# Mutating a nanobody against a BrnT family toxin

The target, a BrnT family toxin from Pseudomonadota (possibly one domain of it): MKDEANKAKHGLPLDLGSEVFDGPFIEEQDDRKDYGETRFVATGPVASLADRICVVVYTWRDAKRRLISFRKANDEEIARYRNSHP

The starting nanobody, numbered sequentially along its chain: QVQLQESGGGLVQPGGSLRLSCAASGFTFSNYHMYWVRQAPEKGLEWVSTINPSGGKIYYKDSVKGRFTVSRDNAKNTLYLQMNSLKPEDAAQYYCARDGREEEGPGDELYRGQGTQVTVSS

Modelled complex:
């Protein structure tokens, strides 16, 4: 399942990624390759992880987000978020 | 209480244009990403566009790129969708939406208004 693959790769359950959308976040389209669908990368704090800045990748399925991957943000991603949200 | 009220729908011929508006109240509009979603008869809801809080980042479903333009006026708490070169497949109920933060359900579900109907017929 996608949760188990995300735990194996990033050490986090995928469904925690939905918490990014509970607060302020920044978002960009992910066009690094042709996935056959439009994907987005959102960055923001995750309350269940003590507001750690995290990154979630998702696509729209109908009007609902389907999460693809979820991980902690690296230093550059944290800086980008904080510059947008001092 | 959060309210989203869409307007501006109607009947147009293929190739025509419409401008939809969404009046928002009950929350700090300028803090939220806003969305347009649509639903054609007997189909599920479909994401159409996203605009970030400042209006500086805008994304579209591929089939509407170049024809639809989303914008927002944070001083008026209003979201807009300019639809040009309308096609029969664009006919749908169009909804203004916000990320749901006060709902009992999952936190990433969209909270949407009542919608406005767009009909495209020759």
């Amino acid at each position: 399942m996608k949760d188990e693959a995300n735990k194996a790769k990033h050490g986090l359950p995928l469904d925690l990624g939905s918490e990014v959308f509970d607060g302020p976040f920044i978002e960009e389209q992910d066009d690094r390759k042709d996935y056959g669908e439009t994907r987005f990368v959102a960055t923001g704090p995750v309350a269940s992880l003590a507001d750690r800045i995290c990154v979630v990748v998702y696509t729209w399925r109908d009007a609902k987000r389907r999460l693809i991957s979820f991980r902690k943000a690296n230093d550059e991603e944290i800086a980008r978020y904080r510059n947008s949200h001092p | 209480q959060v309210q989203l009220q869409e307007s501006g729908g109607g009947l147009v011929q293929p190739g025509g244009s419409l401008r939809l508006s969404c009046a928002a109240s009950g929350f700090t509009f300028s803090n939220y990403h806003m969305y347009w979603v649509r639903q054609a008869p007997e189909k599920g809801l479909e994401w159409v566009s996203t605009i970030n809080p400042s209006g500086g980042k805008i994304y579209y479903k591929d089939s509407v790129k170049g024809r639809f333009t989303v914008s927002r006026d944070n001083a008026k708490n209003t979201l807009y969708l300019q639809m040009n070169s309308l096609k029969p497949e664009d006919a749908a109920q169009y909804y203004c939406a916000r990320d749901g933060r006060e709902e009992e359900g999952p936190g990433d579900e969209l909270y949407r208004g009542q919608g406005t109907q767009v009909t495209v017929s020759s």

All structures and binding effects here were computed, and would need experiments to confirm them.

## Trial 1: Asp108Ile

Asp108Ile probably improved binding greatly, according to the prediction, and the variant replaced the starting design as the reference. In the binder's CDR3 loop, Asp108 had rested against target Ser18 and Phe21. Isoleucine lay against target Arg65 and Leu67 instead, with a backbone-to-backbone hydrogen bond to Arg65, while binder Trp47 lost a similar bond to target Asp62. A branched, nonpolar side chain plausibly suited the greasy surface of Leu67.

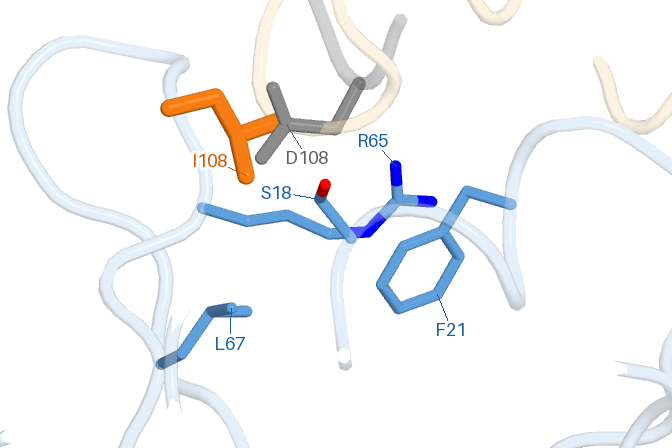
Asp108Ile, with the old side chain in gray, the new one in orange, and target Ser18, Phe21, Arg65 and Leu67 in blue. In every panel, a dashed line is a polar contact in that particular model; the description keeps to bonds found in a majority of the models.

## Trial 2: Glu109Leu

Glu109Leu, placed in the reference, seemed unfavorable to predicted binding and was dropped. Leucine at this CDR3 position still touched target Lys64 but could not replace glutamate's salt bridge to it. Binder Glu102 also came close to the like-charged target Asp22, so either change may have contributed.

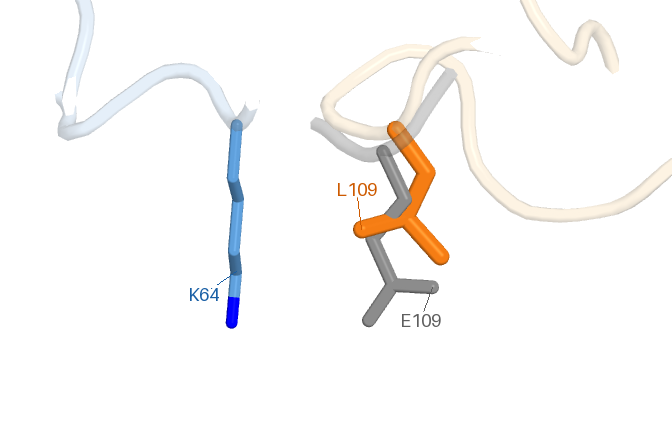
Glu109Leu beside target Lys64.

## Trial 3: Tyr59Met/Ile108Glu

The pair Tyr59Met/Ile108Glu was predicted to fall far short of the reference and was discarded. In CDR2, methionine kept tyrosine's contacts with target Glu28, Gln29 and Phe40 but lost its hydrogen bond to the Glu27 backbone. Binder Glu108 held the backbone bond to target Arg65 but left Leu67. This trial alone could not divide the blame.

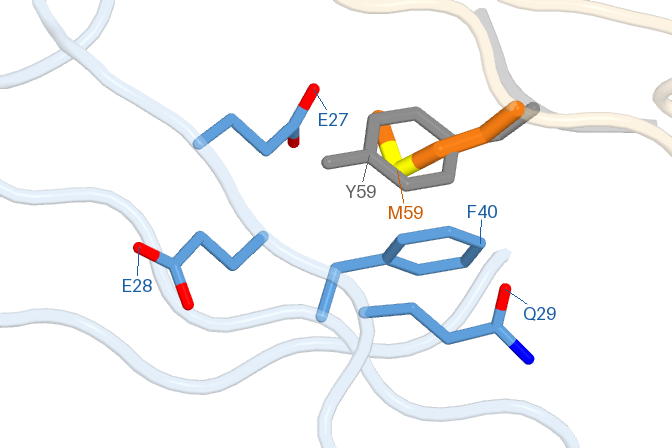
Tyr59Met among target Glu27, Glu28, Gln29 and Phe40.

## Trial 4: Glu102Arg

For predicted binding, Glu102Arg was about neutral, so the reference stood. Glutamate in CDR3 had only grazed target Asp22, whereas arginine formed salt bridges with Glu19 and Asp22 on a target helix. The contacts did not explain why this charge match brought no clear gain.

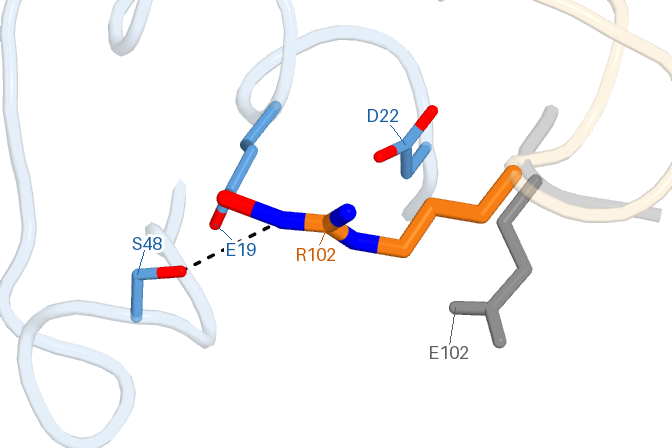
Glu102Arg with target Glu19, Asp22 and Ser48.

## Trial 5: Ile108Glu

Ile108Glu alone probably impaired binding severely, as modelled, and was rejected. The backbone bond to target Arg65 and the contact with Leu67 disappeared, as did the salt bridge from binder Lys57 to target Glu28. This mutation could have accounted for much of the loss in trial 3.

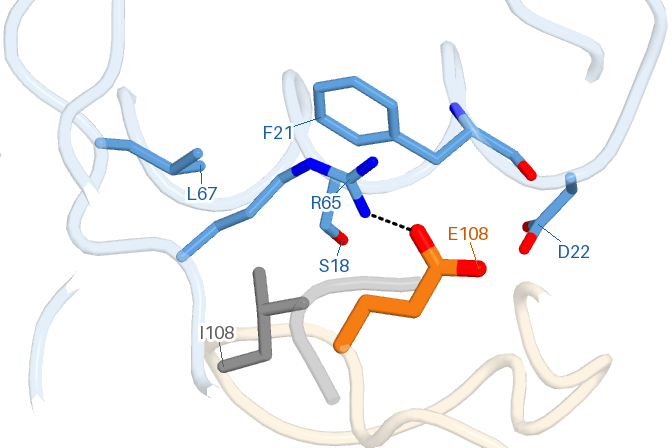
Ile108Glu with target Ser18, Phe21, Arg65 and Leu67.

## Trial 6: Arg101His

In the reference, Arg101His appeared highly unfavorable to computed binding, so arginine stayed. This CDR3 residue had lain against target Asp22 and Gly23. Its positive charge may have suited that acidic neighborhood, but the histidine variant could not be placed reliably on the target.

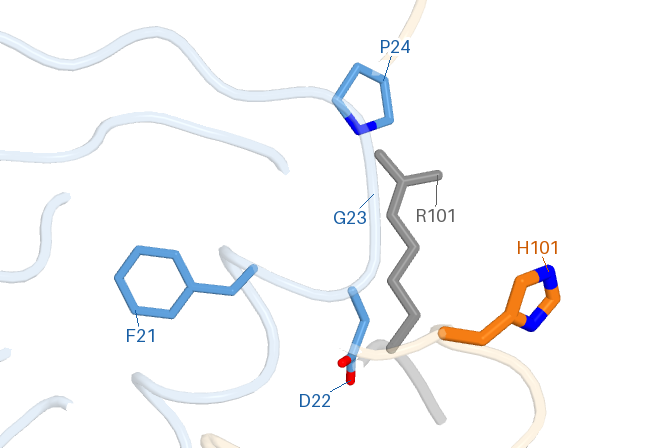
Arg101His near target Phe21, Asp22, Gly23 and Pro24.

## Trial 7: Glu102Tyr

Glu102Tyr roughly matched the reference in predicted binding and was not adopted. Like glutamate, tyrosine only brushed target Asp22, suggesting that simply removing the negative charge offered little.

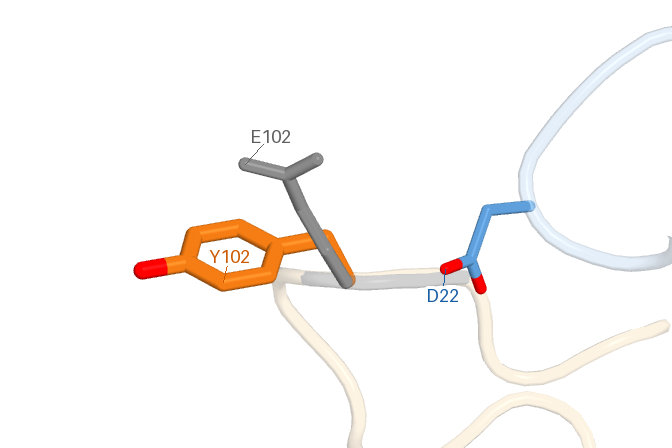
Glu102Tyr beside target Asp22.

## Trial 8: His33Tyr

For modelled binding, His33Tyr was detrimental, and CDR1 kept its histidine. Tyrosine preserved the contact with target Phe25 and reached Glu27, hydrogen bonding to its backbone. These added contacts left the loss unexplained.

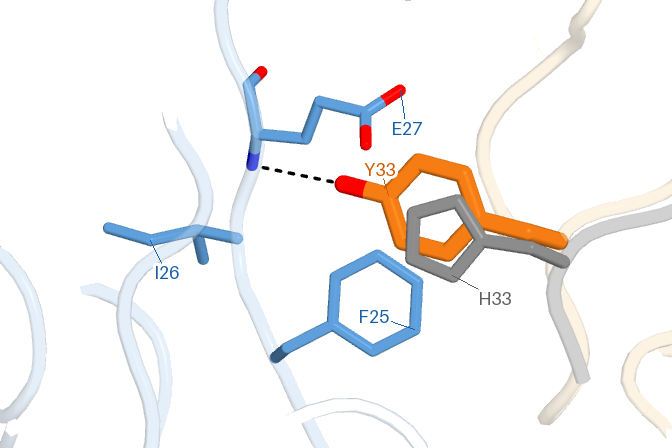
His33Tyr with target Phe25, Ile26 and Glu27.

## Trial 9: Lys57Phe

Lys57Phe probably weakened binding, by the computed estimate, and was set aside. The CDR2 lysine had formed a salt bridge with target Glu28, while uncharged phenylalanine found no lasting partner. Binder Arg101 also lost touch with target Gly23.

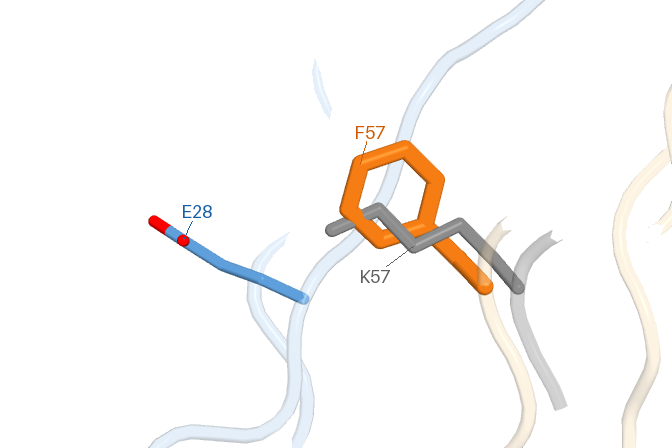
Lys57Phe near target Glu28.

## Trial 10: Gly100Leu

Added to the reference, Gly100Leu seemed favorable to predicted binding, and it joined Asp108Ile in a new reference. Glycine had made no stable target contact, and leucine only skimmed target Phe21 and Asp22, too little to explain the gain. Replacing a flexible glycine may have steadied CDR3.

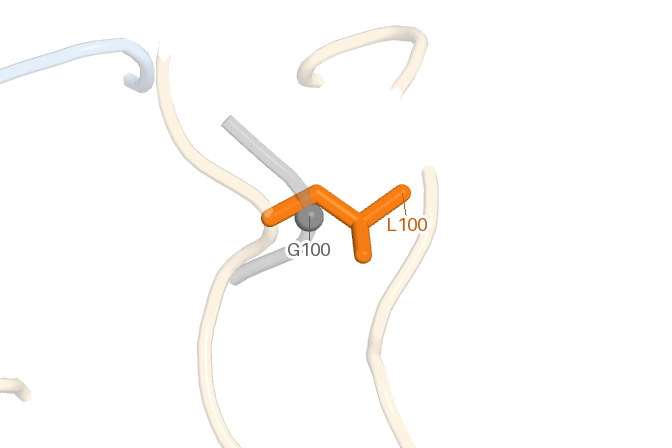
Gly100Leu, with no target residue close enough to be drawn.

## Trial 11: Leu110Met

Leu110Met was computed to underperform the reference by a wide margin and was dropped. This CDR3 leucine had sat against target Trp60, and its branched shape may have fitted the ring better than a flexible methionine. The variant's placement was too uncertain to check that idea.

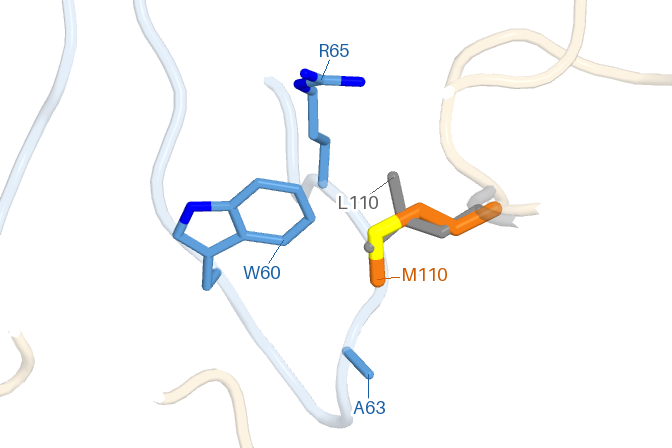
Leu110Met with target Trp60, Ala63 and Arg65.

## Trial 12: Tyr59Lys

For binding to the target, Tyr59Lys was predicted to be strongly detrimental, so tyrosine remained. It had covered target Glu28, Gln29 and Phe40 while hydrogen bonding to the Glu27 backbone. Lysine gave no trustworthy model of the complex, suggesting that a positive charge could not stand in for tyrosine, even near acidic residues.

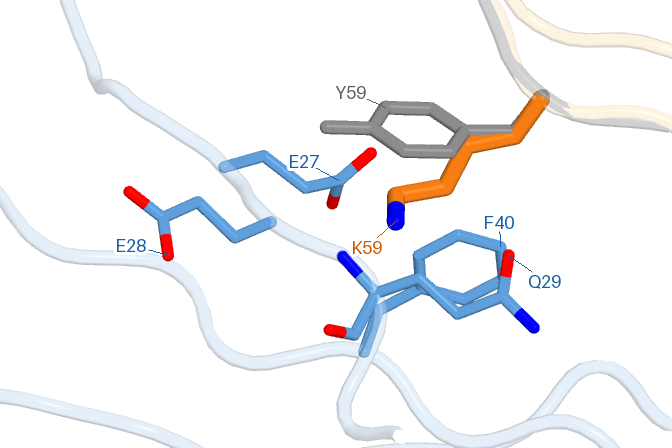
Tyr59Lys laid onto the earlier design's pose, with target Glu27, Glu28, Gln29 and Phe40.

## Trial 13: Ile108Asp

Ile108Asp, a return to the starting residue, was expected to impair binding greatly and was not kept. Aspartate retained both the contact and the backbone bond with target Arg65 but lost Leu67. That pointed to nonpolar packing, beyond the backbone bond, as isoleucine's likely advantage.

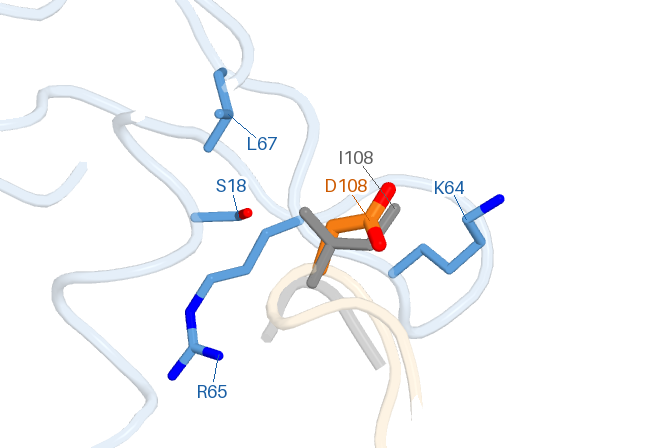
Ile108Asp with target Ser18, Lys64, Arg65 and Leu67.

## Trial 14: Lys57Arg

Lys57Arg seemed inconsequential for predicted binding, leaving the reference unchanged. Arginine gave up lysine's salt bridge and made only glancing contact with target Glu27 and Glu28. Since phenylalanine had fared worse, a positive charge near these acids may have mattered more than a particular bridge.

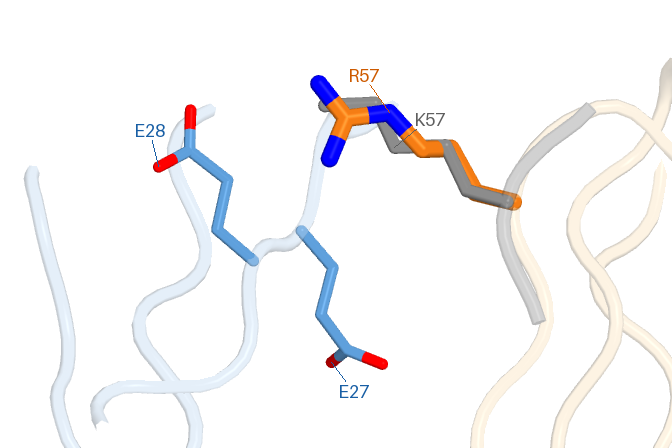
Lys57Arg near target Glu27 and Glu28.

## Trial 15: Arg101Ser

Arg101Ser trailed far behind the reference in computed binding and was discarded. Arginine had rested on target Gly23, and the serine variant had no dependable bound structure. As with histidine, the lost length or charge may have mattered more than that modest contact suggested.

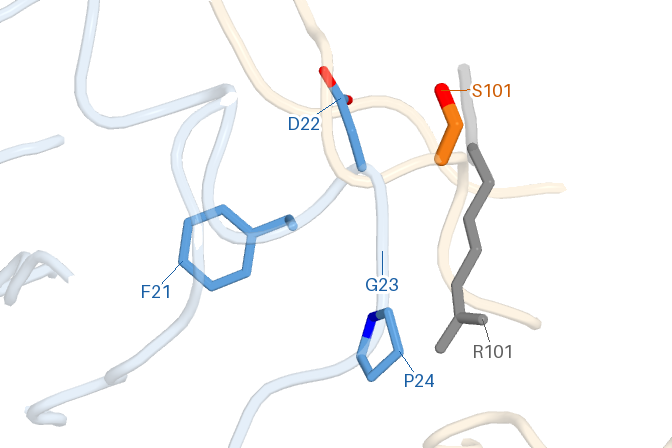
Arg101Ser laid onto the earlier design's pose, with target Phe21, Asp22, Gly23 and Pro24.

## Trial 16: Glu102Arg/Glu109Leu

For predicted binding, Glu102Arg/Glu109Leu was beneficial, and both mutations entered the reference. Binder Arg102 turned a faint touch on target Asp22 into salt bridges with Glu19 and Asp22. Binder Leu109 stayed against target Lys64 without the former salt bridge.

Separately, these mutations had been neutral and harmful, respectively. Arg102 may have removed the repulsion from target Asp22 that accompanied Leu109 in trial 2. However, the binder now also carried Leu100, so the gain could not be assigned to either mutation or to their pairing alone.

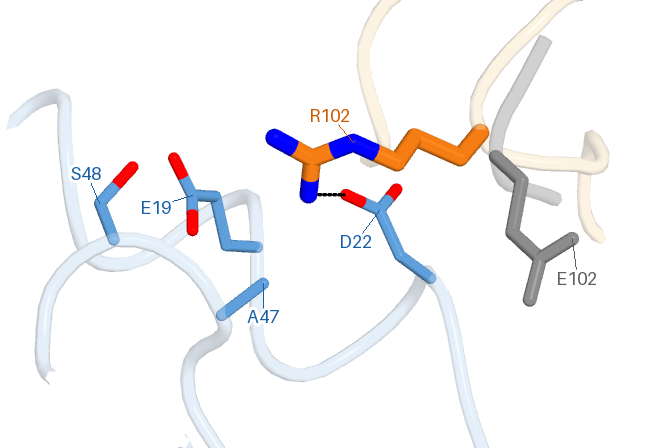
Glu102Arg with target Glu19, Asp22, Ala47 and Ser48.

## Trial 17: Thr50Lys/Ile108Tyr

Thr50Lys/Ile108Tyr probably impaired binding badly, according to the prediction, and neither mutation was kept. In CDR2, Thr50 had scarcely reached target Glu27 and Trp60. Lysine formed a salt bridge with target Glu27, touched Phe40 and hydrogen bonded to Tyr58, but approached the positive Arg65.

Binder Tyr108 kept the backbone bond to target Arg65 and the Leu67 contact, and added a hydrogen bond to Asp15. Elsewhere, binder Asp99 lost contact with target Phe25. Charge repulsion or tyrosine's bulk may have outweighed the new bonds, but neither mutation was tested alone.

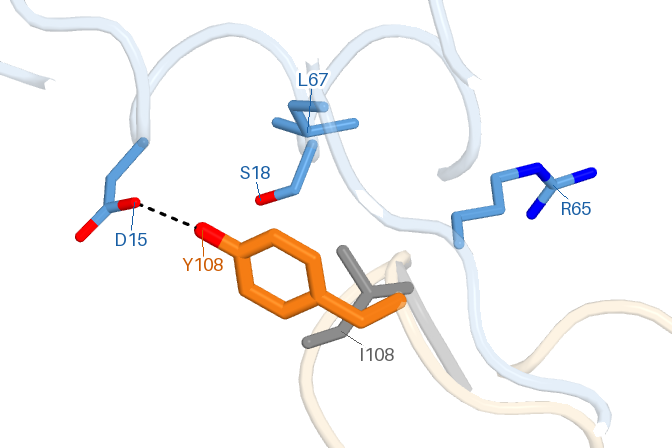
Ile108Tyr with target Asp15, Ser18, Arg65 and Leu67.

## The final design: Gly100Leu/Glu102Arg/Asp108Ile/Glu109Leu

The best design differed from the start only in CDR3 and was predicted to bind far better, with a confidently modelled interface.

Its sequence: QVQLQESGGGLVQPGGSLRLSCAASGFTFSNYHMYWVRQAPEKGLEWVSTINPSGGKIYYKDSVKGRFTVSRDNAKNTLYLQMNSLKPEDAAQYYCARDLRREEGPGILLYRGQGTQVTVSS

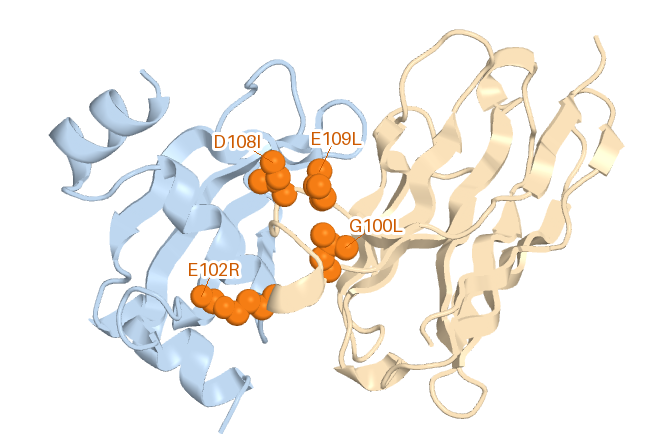
The final complex, with the target in pale blue, the binder in pale orange and the side chains that differ from the start as orange spheres.

## What this target wants from a binder

The predictions favored a CDR3 that hydrogen bonded to the backbone of target Arg65 and offered nonpolar side chains nearby: Ile108 against target Leu67, and Leu110 against target Trp60. They also favored leucine over glycine at binder position 100, and arginine at 101. Binder Arg102, facing target Glu19 and Asp22, came out ahead only alongside Leu109 in the Leu100 background.

Elsewhere, they preferred binder Tyr59 across target Glu27 to Gln29 and Phe40, a positive residue at binder position 57 near target Glu28, and binder His33 against target Phe25. Binder Tyr35, Val37, Leu45, Trp47 and Asp99 also supported the interface but were never varied.

The changes to avoid, by these predictions, were acids at binder position 108, histidine or serine at 101, methionine at 110, lysine at 59, phenylalanine at 57, tyrosine at 33, and the pair Thr50Lys/Ile108Tyr.